# Substitutions in a minibinder against acetolactate synthase small subunit

The target was the small subunit of a bacterial acetolactate synthase.

Target sequence: MRHVLVALVQDEPGMLARMGNLFARRGYNVESFTAGASELPGVTRITIVVEGSSTALDQIAKQFRKLVGSVKVADVTADTNQLAHEMLLVKVGVSAKTRQEVVNLADLFKARIVDVSTTTLMLEATGEPDKLDKLLDVLRPFGIKEQARTGAVFMSRGPKVLNQRQIVASDRKYLAE

Starting binder sequence: QFNISVKFPKGVDEEAREMLSLLLHTAAAYQRLGSRRRRRRLIRRAVRRVRRLRRRMRRRLRQ

Computed backbone of the complex, before any changes:
């Protein structure tokens, strides 16, 4: 079963090393790990997808909450109002006989054709992990020449936001003159 | 600031954990280094380890 954790953490080198140690020591089945800048300066948004029991995710969440720079940690597995997106680039083999068929499949999956050659099409697609898996499945008979795919990001639909609190204490430490 | 994005196939749990740990520790070291020369060396070393891990993953998935 797929379990999803979203965390906001302060962007410090010690934080990354502690996370690296966590994954080195624990037997988690990590399917996807995505980290990048958030809307808060100096705060990184992290999405972790694990396959397996909810116990594994609960352990990861507890460890992340113990991190000094941890701002927010949320288990969003049960949130059915989440948007889960990955991005995929895929280069597909085509001939004069098959090109239109691949174009039609791209349209069905709302994929963009971003490059055309005499023997290949390159598609860009975003969306739910299962949608991208199905796209790759239907493209496989034509010959997948090359693919690159990101880890997932998760965010609640609607007005709900993950960070309801400000990081006030750390900002005040830098007001020395 | 750092950006990390990885997706792992099933059946390579040990290699996935090693890869994730490697990426996180490399990013941490990169942030501490102030020199472009030292950063390039760090990245070259990390790339070699990633290549070895990817080979191990491929062997695992074929079995």
């Amino acid at each position: 079963m797929r379990h999803v954790l979203v965390a906001l953490v302060q962007d410090e080198p010690g934080m990354l090393a502690r996370m690296g140690n966590l994954f080195a020591r624990r037997g988690y089945n990590v399917e996807s790990f995505t980290a990048g800048a958030s809307e808060l300066p100096g705060v990184t948004r992290i999405t972790i997808v694990v396959e397996g029991s909810s116990t594994a995710l609960d352990q990861i969440a507890k460890q992340f909450r113990k991190l000094v720079g941890s701002v927010k940690v949320a288990d969003v597995t049960a949130d059915t109002n989440q948007l889960a997106h990955e991005m995929l680039l895929v280069k597909v083999g085509v001939s004069a006989k098959t090109r239109q068929e691949v174009v039609n499949l791209a349209d069905l999956f709302k994929a963009r054709i971003v490059d055309v050659s005499t023997t290949t099409l390159m598609l860009e697609a975003t969306g739910e992990p299962d949608k991208l898996d199905k796209l790759l499945d239907v493209l496989r008979p034509f010959g997948i020449k090359e693919q690159a795919r990101t880890g997932a990001v998760f965010m609640s639909r609607g007005p709900k936001v993950l960070n309801q609190r400000q990081i006030v204490a750390s900002d005040r430490k830098y007001l020395a003159e | 600031q750092f950006n990390i994005s990885v997706k792992f196939p099933k059946g390579v749990d040990e290699e996935a954990r090693e890869m994730l740990s490697l990426l996180l520790h490399t990013a941490a070291a990169y942030q501490r280094l102030g020199s472009r020369r030292r950063r390039r060396r760090l990245i070259r070393r990390a790339v070699r380890r990633v290549r070895r891990l990817r080979r191990r993953m491929r062997r695992r998935l074929r079995q």

All structures and outcomes here were computed, with each substitution's effect inferred from a predicted complex rather than measured.

Trial 1. Tyrosine was put in place of Arg17, a binder helix residue that lay against target Gly27. The substitution was predicted to destabilize the complex relative to the starting design, which remained the baseline. No reliable binding arrangement emerged; a rigid aromatic ring may fit poorly against this target loop.

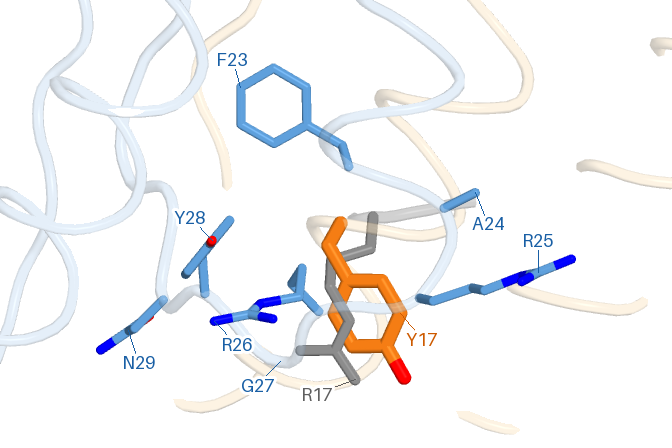
Tyrosine in place of Arg17 near target Gly27 and Tyr28, with the old side chain gray, the new one orange and target residues blue. Here and below, any dashes link polar atoms that lie close in one sampled model; the text goes by what most predictions agree on, which may be fewer bonds.

Trial 2. Glutamine replaced Leu24, which reached from the binder helix to target Met19, Gly20, Phe23 and Phe33. A large destabilization was predicted, and the baseline stood. The variant could not be placed with confidence. This greasy patch probably offers an amide few hydrogen-bonding partners to repay the loss of water.

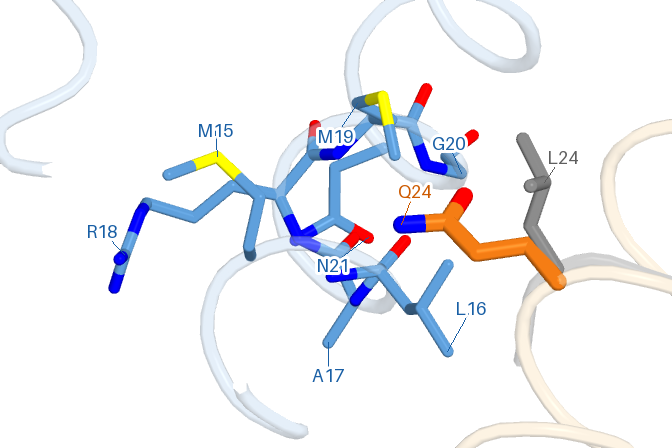
Glutamine in place of Leu24, overlaid on the earlier pose near target Met19 and Gly20.

Trial 3. Valine took the place of Phe8, whose backbone was hydrogen-bonded to that of target Glu31 along the binder's strand. This was predicted to destabilize the complex and was dropped. The binding geometry became uncertain. Valine can form the same backbone bond, so the contacts do not explain the result.

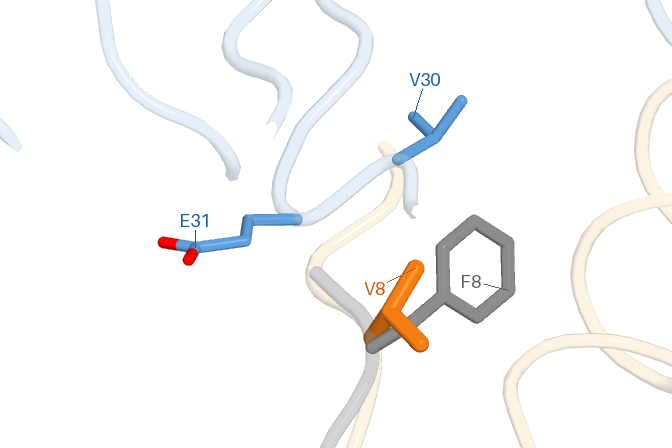
Valine in place of Phe8, beside target Val30 and Glu31.

Trial 4. Methionine was tried in place of the same Phe8, the binder's backbone partner for target Glu31. The prediction was a less stable complex, again with no dependable arrangement, and phenylalanine stayed. Since neither a short nor a long nonpolar side chain served, the ring itself may matter, perhaps by supporting the binder's fold.

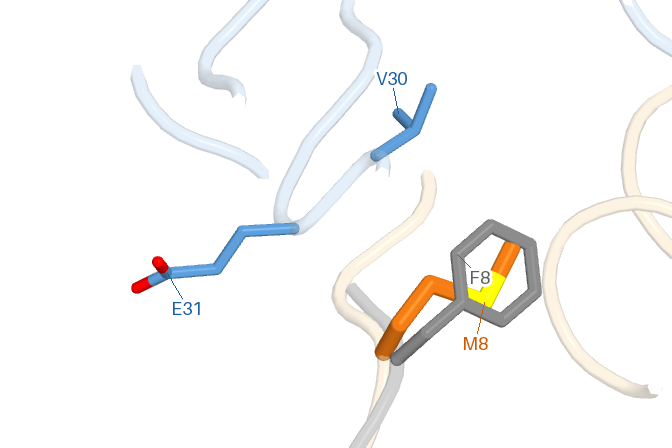
Methionine in place of Phe8, beside target Val30 and Glu31.

Trial 5. Phenylalanine was put in place of Leu20, a binder helix residue nestled against target Phe23, Val30 and Phe33. The substitution was predicted to destabilize the complex and was set aside. No trustworthy placement resulted. Although the site is hydrophobic, the ring was probably too bulky for it.

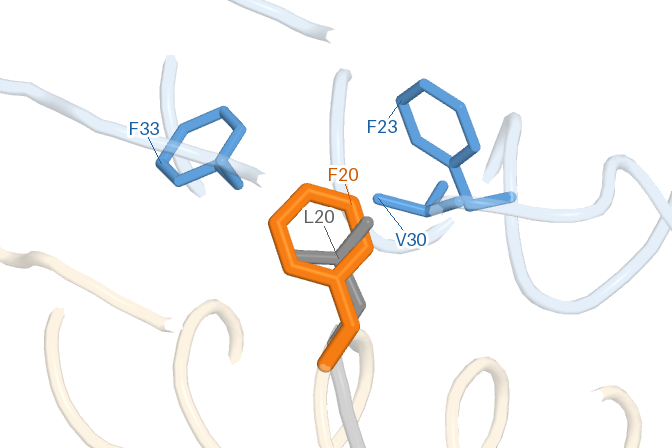
Phenylalanine in place of Leu20, among target Phe23, Val30 and Phe33.

Trial 6. Isoleucine replaced binder Leu20 against the same target trio of Phe23, Val30 and Phe33. It was predicted to stabilize the complex greatly and entered the baseline. Isoleucine kept all three partners, while binder Arg17, Ser21 and Ala28 gained contact with target Tyr28, Gly20 and Pro13, respectively. Binder Val6 lost a hydrogen bond to target Ser32. A different shape at equal volume apparently seated the helix better.

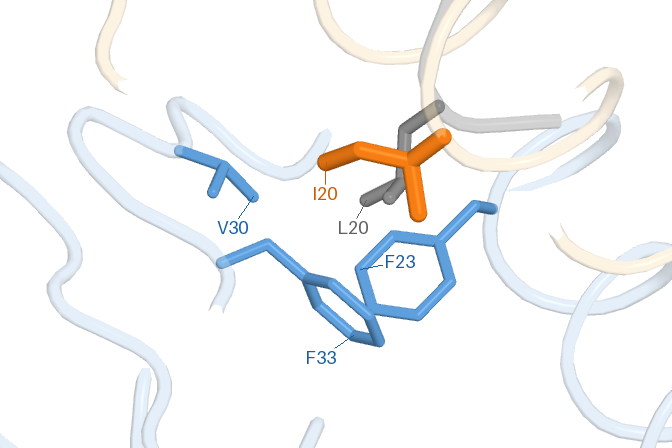
Isoleucine in place of Leu20, among target Phe23, Val30 and Phe33.

Trial 7. Leucine in place of Phe8 was combined with alanine in place of Ser21. Binder Phe8 had paired with the backbone of target Glu31; Ser21 had hydrogen-bonded to the backbone of target Gly20 and touched Phe23 and Ala24. The pair was predicted to destabilize the complex severely, and neither was kept. Leu8 retained its backbone bond and packed against target Glu31, but Ala21 lost the bond to Gly20, and binder Arg17 traded its bonds to target Arg26 and Tyr28 for one to Ala24. Weaker polar anchoring may have contributed, though neither substitution was isolated.

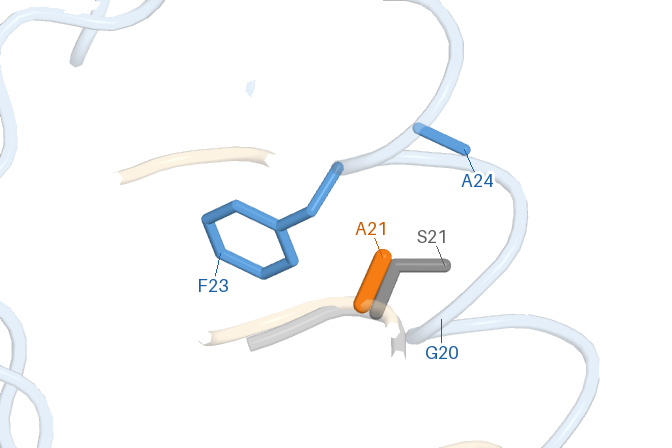
Alanine in place of Ser21, near target Gly20, Phe23 and Ala24.

Trial 8. Proline took the place of Val6, a binder strand residue that rested on target Phe33 and hydrogen-bonded to its backbone. A much less stable complex was predicted, so the baseline was unchanged. The variant found no convincing position, probably because proline lacks the amide hydrogen used in strand pairing.

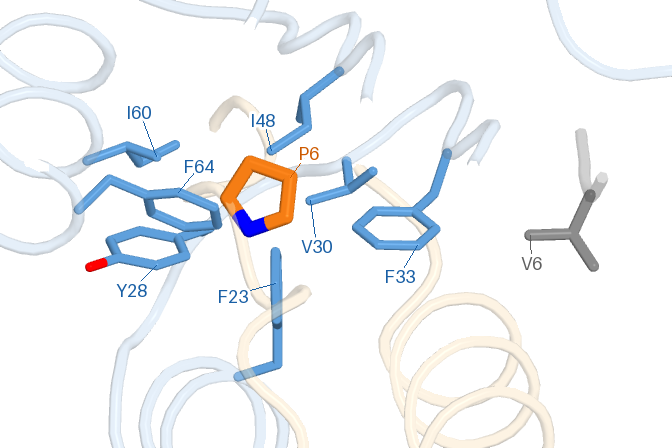
Proline in place of Val6, overlaid on the earlier pose with target Phe23, Val30 and Phe33.

Trial 9. Leucine was put in place of binder Val6, again at the packing and backbone contact with target Phe33. Predicted stability was essentially unchanged, and the baseline kept valine. Leu6 preserved the backbone pairing and restored the bond to target Ser32, but no longer packed on Phe33. These changes may have offset each other.

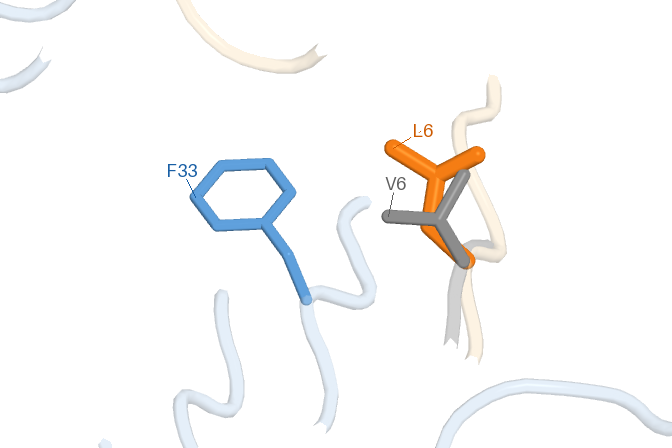
Leucine in place of Val6, beside target Phe33.

Trial 10. Leucine in place of Val6, the binder's partner for target Phe33, was combined with lysine in place of Gln31, a helix residue that hydrogen-bonded to target Asp11 and touched Pro13. Together they were predicted to stabilize the complex, and both joined the baseline. Lys31 formed a salt bridge with target Asp11 and lay along Pro13 and Leu16, while Leu6 bonded as before. Because leucine alone had been neutral, the gain probably came from the new charge pair.

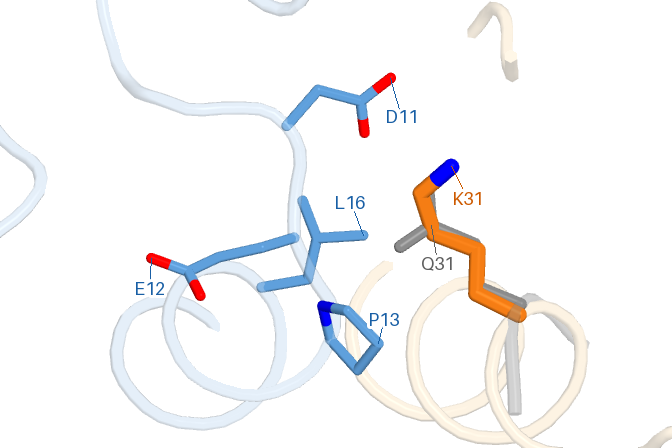
Lysine in place of Gln31, near target Asp11, Pro13 and Leu16.

Trial 11. Asparagine replaced binder Arg17, which now touched target Gly27 and Tyr28 and hydrogen-bonded to the latter's backbone. The substitution was predicted to stabilize the complex and was carried forward. Asn17 kept those contacts and added target Phe23 and Arg26. Binder Asp13 also gained target Gly27 and Tyr28, though binder Leu24 lost Phe23. A short polar side chain may let the helix settle closer to this loop.

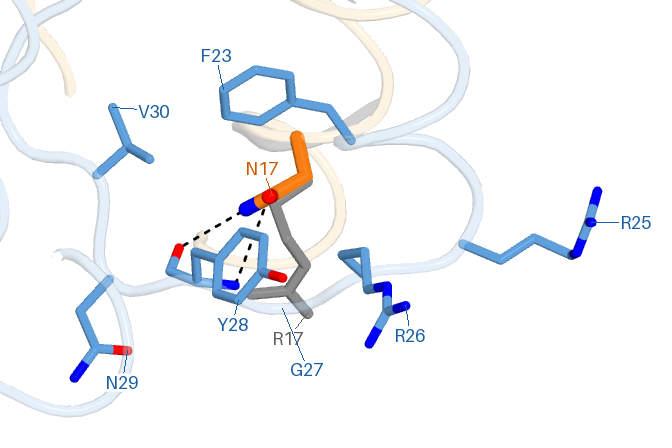
Asparagine in place of Arg17, near target Phe23, Arg26, Gly27 and Tyr28.

Trial 12. Methionine was put in place of binder Asn17, which touched target Phe23, Arg26 and Gly27 and bonded to the Tyr28 backbone. Strong destabilization was predicted, and asparagine was retained. No reliable arrangement was found. Methionine is longer and has no side-chain hydrogen-bond donor, and either feature could be unwelcome here.

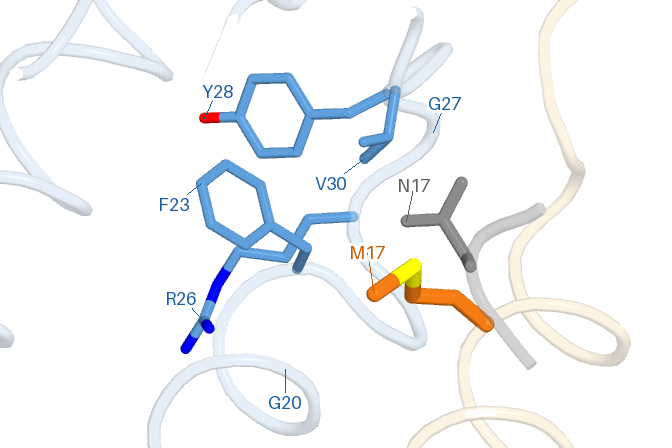
Methionine in place of Asn17, near target Phe23, Gly27 and Tyr28.

Trial 13. Glutamine took the place of Ala16, a binder helix residue that only grazed target Val30. This was predicted to destabilize the complex markedly and was discarded. Gln16 gained a hydrogen bond to the Val30 backbone, while binder His25 lost one to the backbone of target Asn21. The larger side chain may have nudged the helix, but the contacts hardly account for so large an effect.

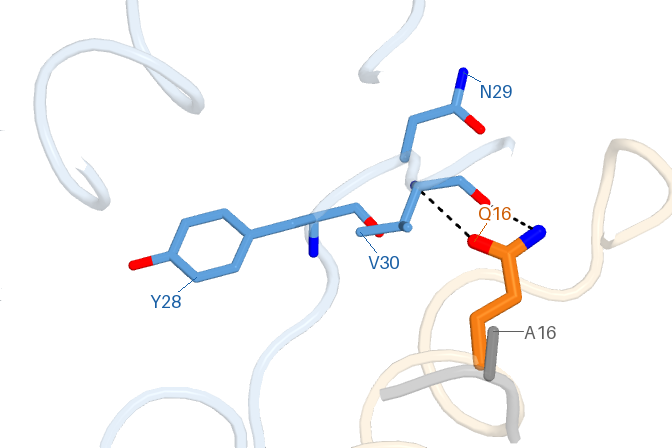
Glutamine in place of Ala16, near target Asn29 and Val30.

Trial 14. Phenylalanine replaced Ala27, a binder helix residue in faint contact with target Leu16. The complex was predicted to be about as stable as the baseline, which kept alanine. The ring likewise only brushed Leu16, suggesting that its bulk lay outside the interface.

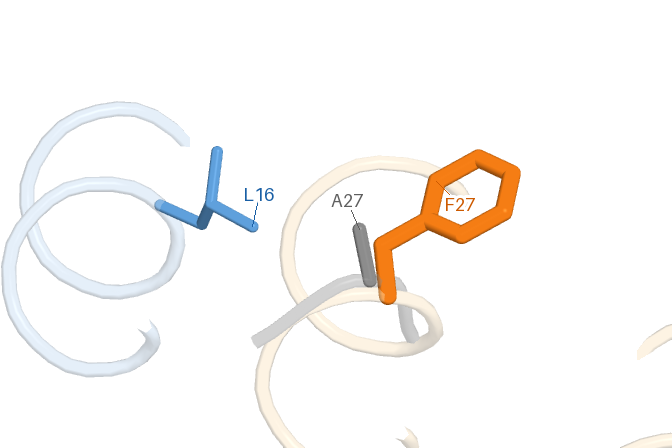
Phenylalanine in place of Ala27, beside target Leu16.

Trial 15. Phenylalanine was put in place of Asp13, a binder helix residue lying against target Gly27, Tyr28 and Asn29. The prediction was a sharp destabilization, and aspartate stayed. The binding geometry was left unresolved. This loop probably suits a small polar neighbor better than a large hydrophobic ring.

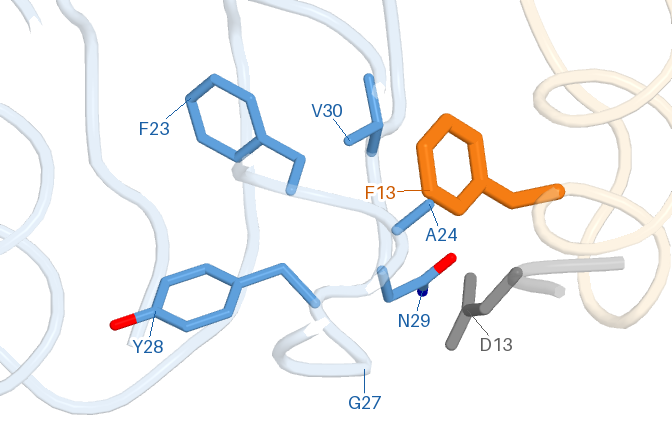
Phenylalanine in place of Asp13, near target Gly27, Tyr28 and Asn29.

Trial 16. Valine in place of Ile20 was combined with tyrosine in place of Ser21. Binder Ile20 had contacted target Phe23, Val30 and Phe33, while Ser21 had touched Phe23 and bonded to the Gly20 backbone. The combination was predicted to destabilize the complex and was not adopted. Val20 fell short of target Val30, and Tyr21 lay on target Gly20, Asn21 and Ala24 without serine's bond. Binder Lys7 also lost its salt bridge to target Glu31. Either substitution could have been responsible.

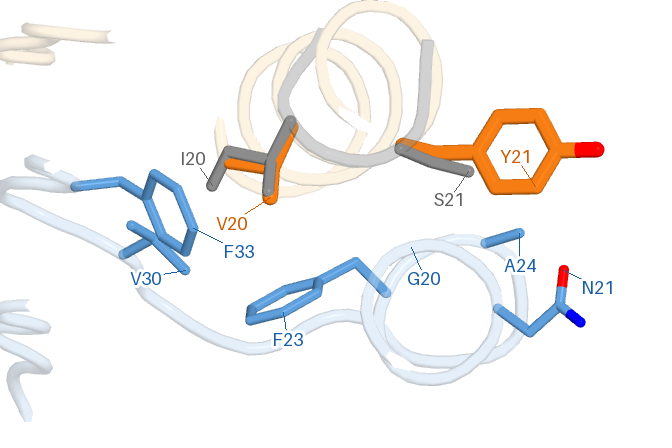
Valine in place of Ile20 and tyrosine in place of Ser21, near target Gly20, Phe23, Val30 and Phe33.

Trial 17. Arginine replaced Ile4, a binder strand residue that leaned on target Phe33 and paired with the backbone of Ala35. It was predicted to destabilize the complex greatly, leaving the baseline as it was. The variant had no credible placement. A long, charged side chain probably disrupts this hydrophobic contact.

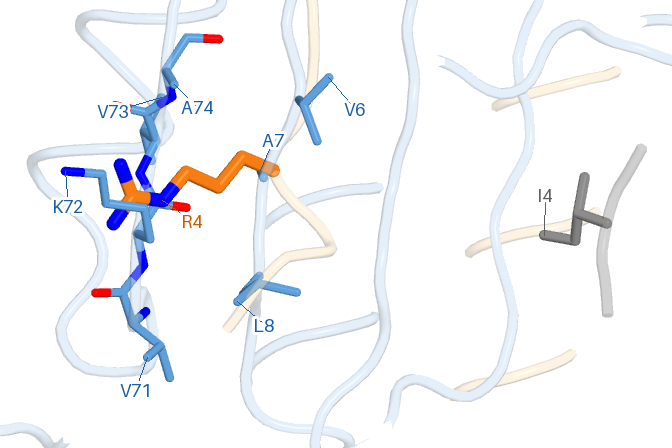
Arginine in place of Ile4, overlaid on the earlier pose near target Val6, Leu8 and Val73.

Trial 18. Arginine in place of Ile4, the binder's contact with target Phe33 and Ala35, was combined with threonine in place of Ser5, which hydrogen-bonded to the backbone of target Gly151. Severe destabilization was predicted, again without a reliable arrangement, and neither was kept. Arginine alone had behaved similarly, so threonine offered no evident rescue and its own effect remained unknown.

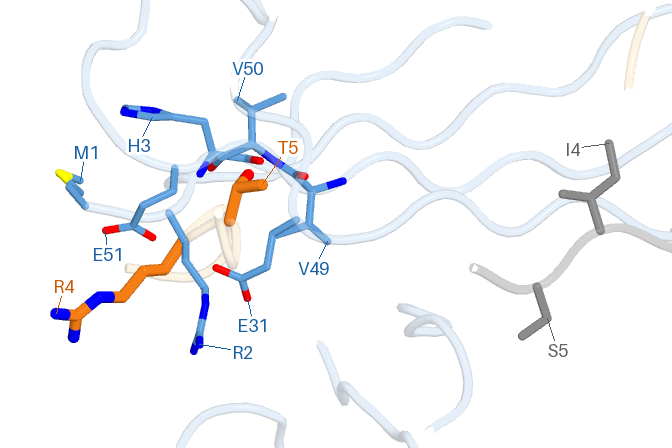
Arginine in place of Ile4 and threonine in place of Ser5, overlaid on the earlier pose near target Arg2, Glu31 and Val49.

The best design was the baseline set in trial 11, carrying Leu6, Asn17, Ile20 and Lys31. Its interface was modelled with confidence, and its complex was predicted to be far more stable than the starting one.

Final binder sequence: QFNISLKFPKGVDEEANEMISLLLHTAAAYKRLGSRRRRRRLIRRAVRRVRRLRRRMRRRLRQ

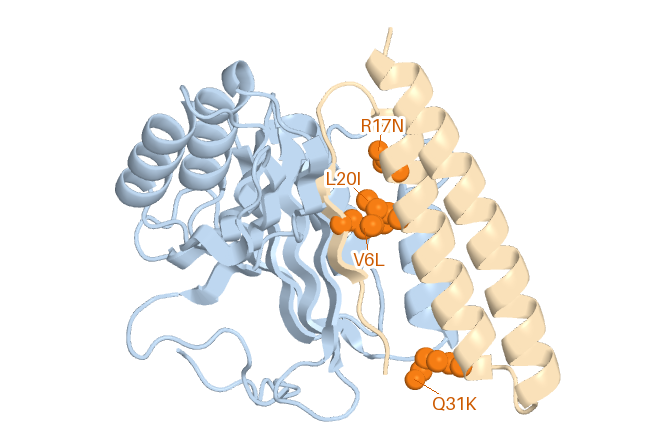
The final complex, with the target pale blue, the binder pale orange and side chains that differ from the start as orange spheres.

For this target, the predictions favored a binder strand paired through positions 4, 6 and 8 with the backbone of target Ala35, Phe33 and Glu31. Isoleucine suited position 4, valine or leucine position 6, and phenylalanine position 8. Binder Lys7, never varied, formed salt bridges with target Glu31 and Glu86.

Along the binder helix, they favored aliphatic side chains on the hydrophobic patch around target Phe33: isoleucine at 20 and leucine at 24. Small polar residues, Asp13 and Asn17, suited the target loop around Gly27 and Tyr28, and lysine at 31 complemented target Asp11. Alanine was preferred at 16, serine at 21 was replaced only in unfavorable pairs, and extra bulk at 27 brought nothing. The predictions argued against proline in the paired strand, arginine at 4, glutamine at 16 or 24, methionine at 17, and aromatic rings at 13, 17 or 20.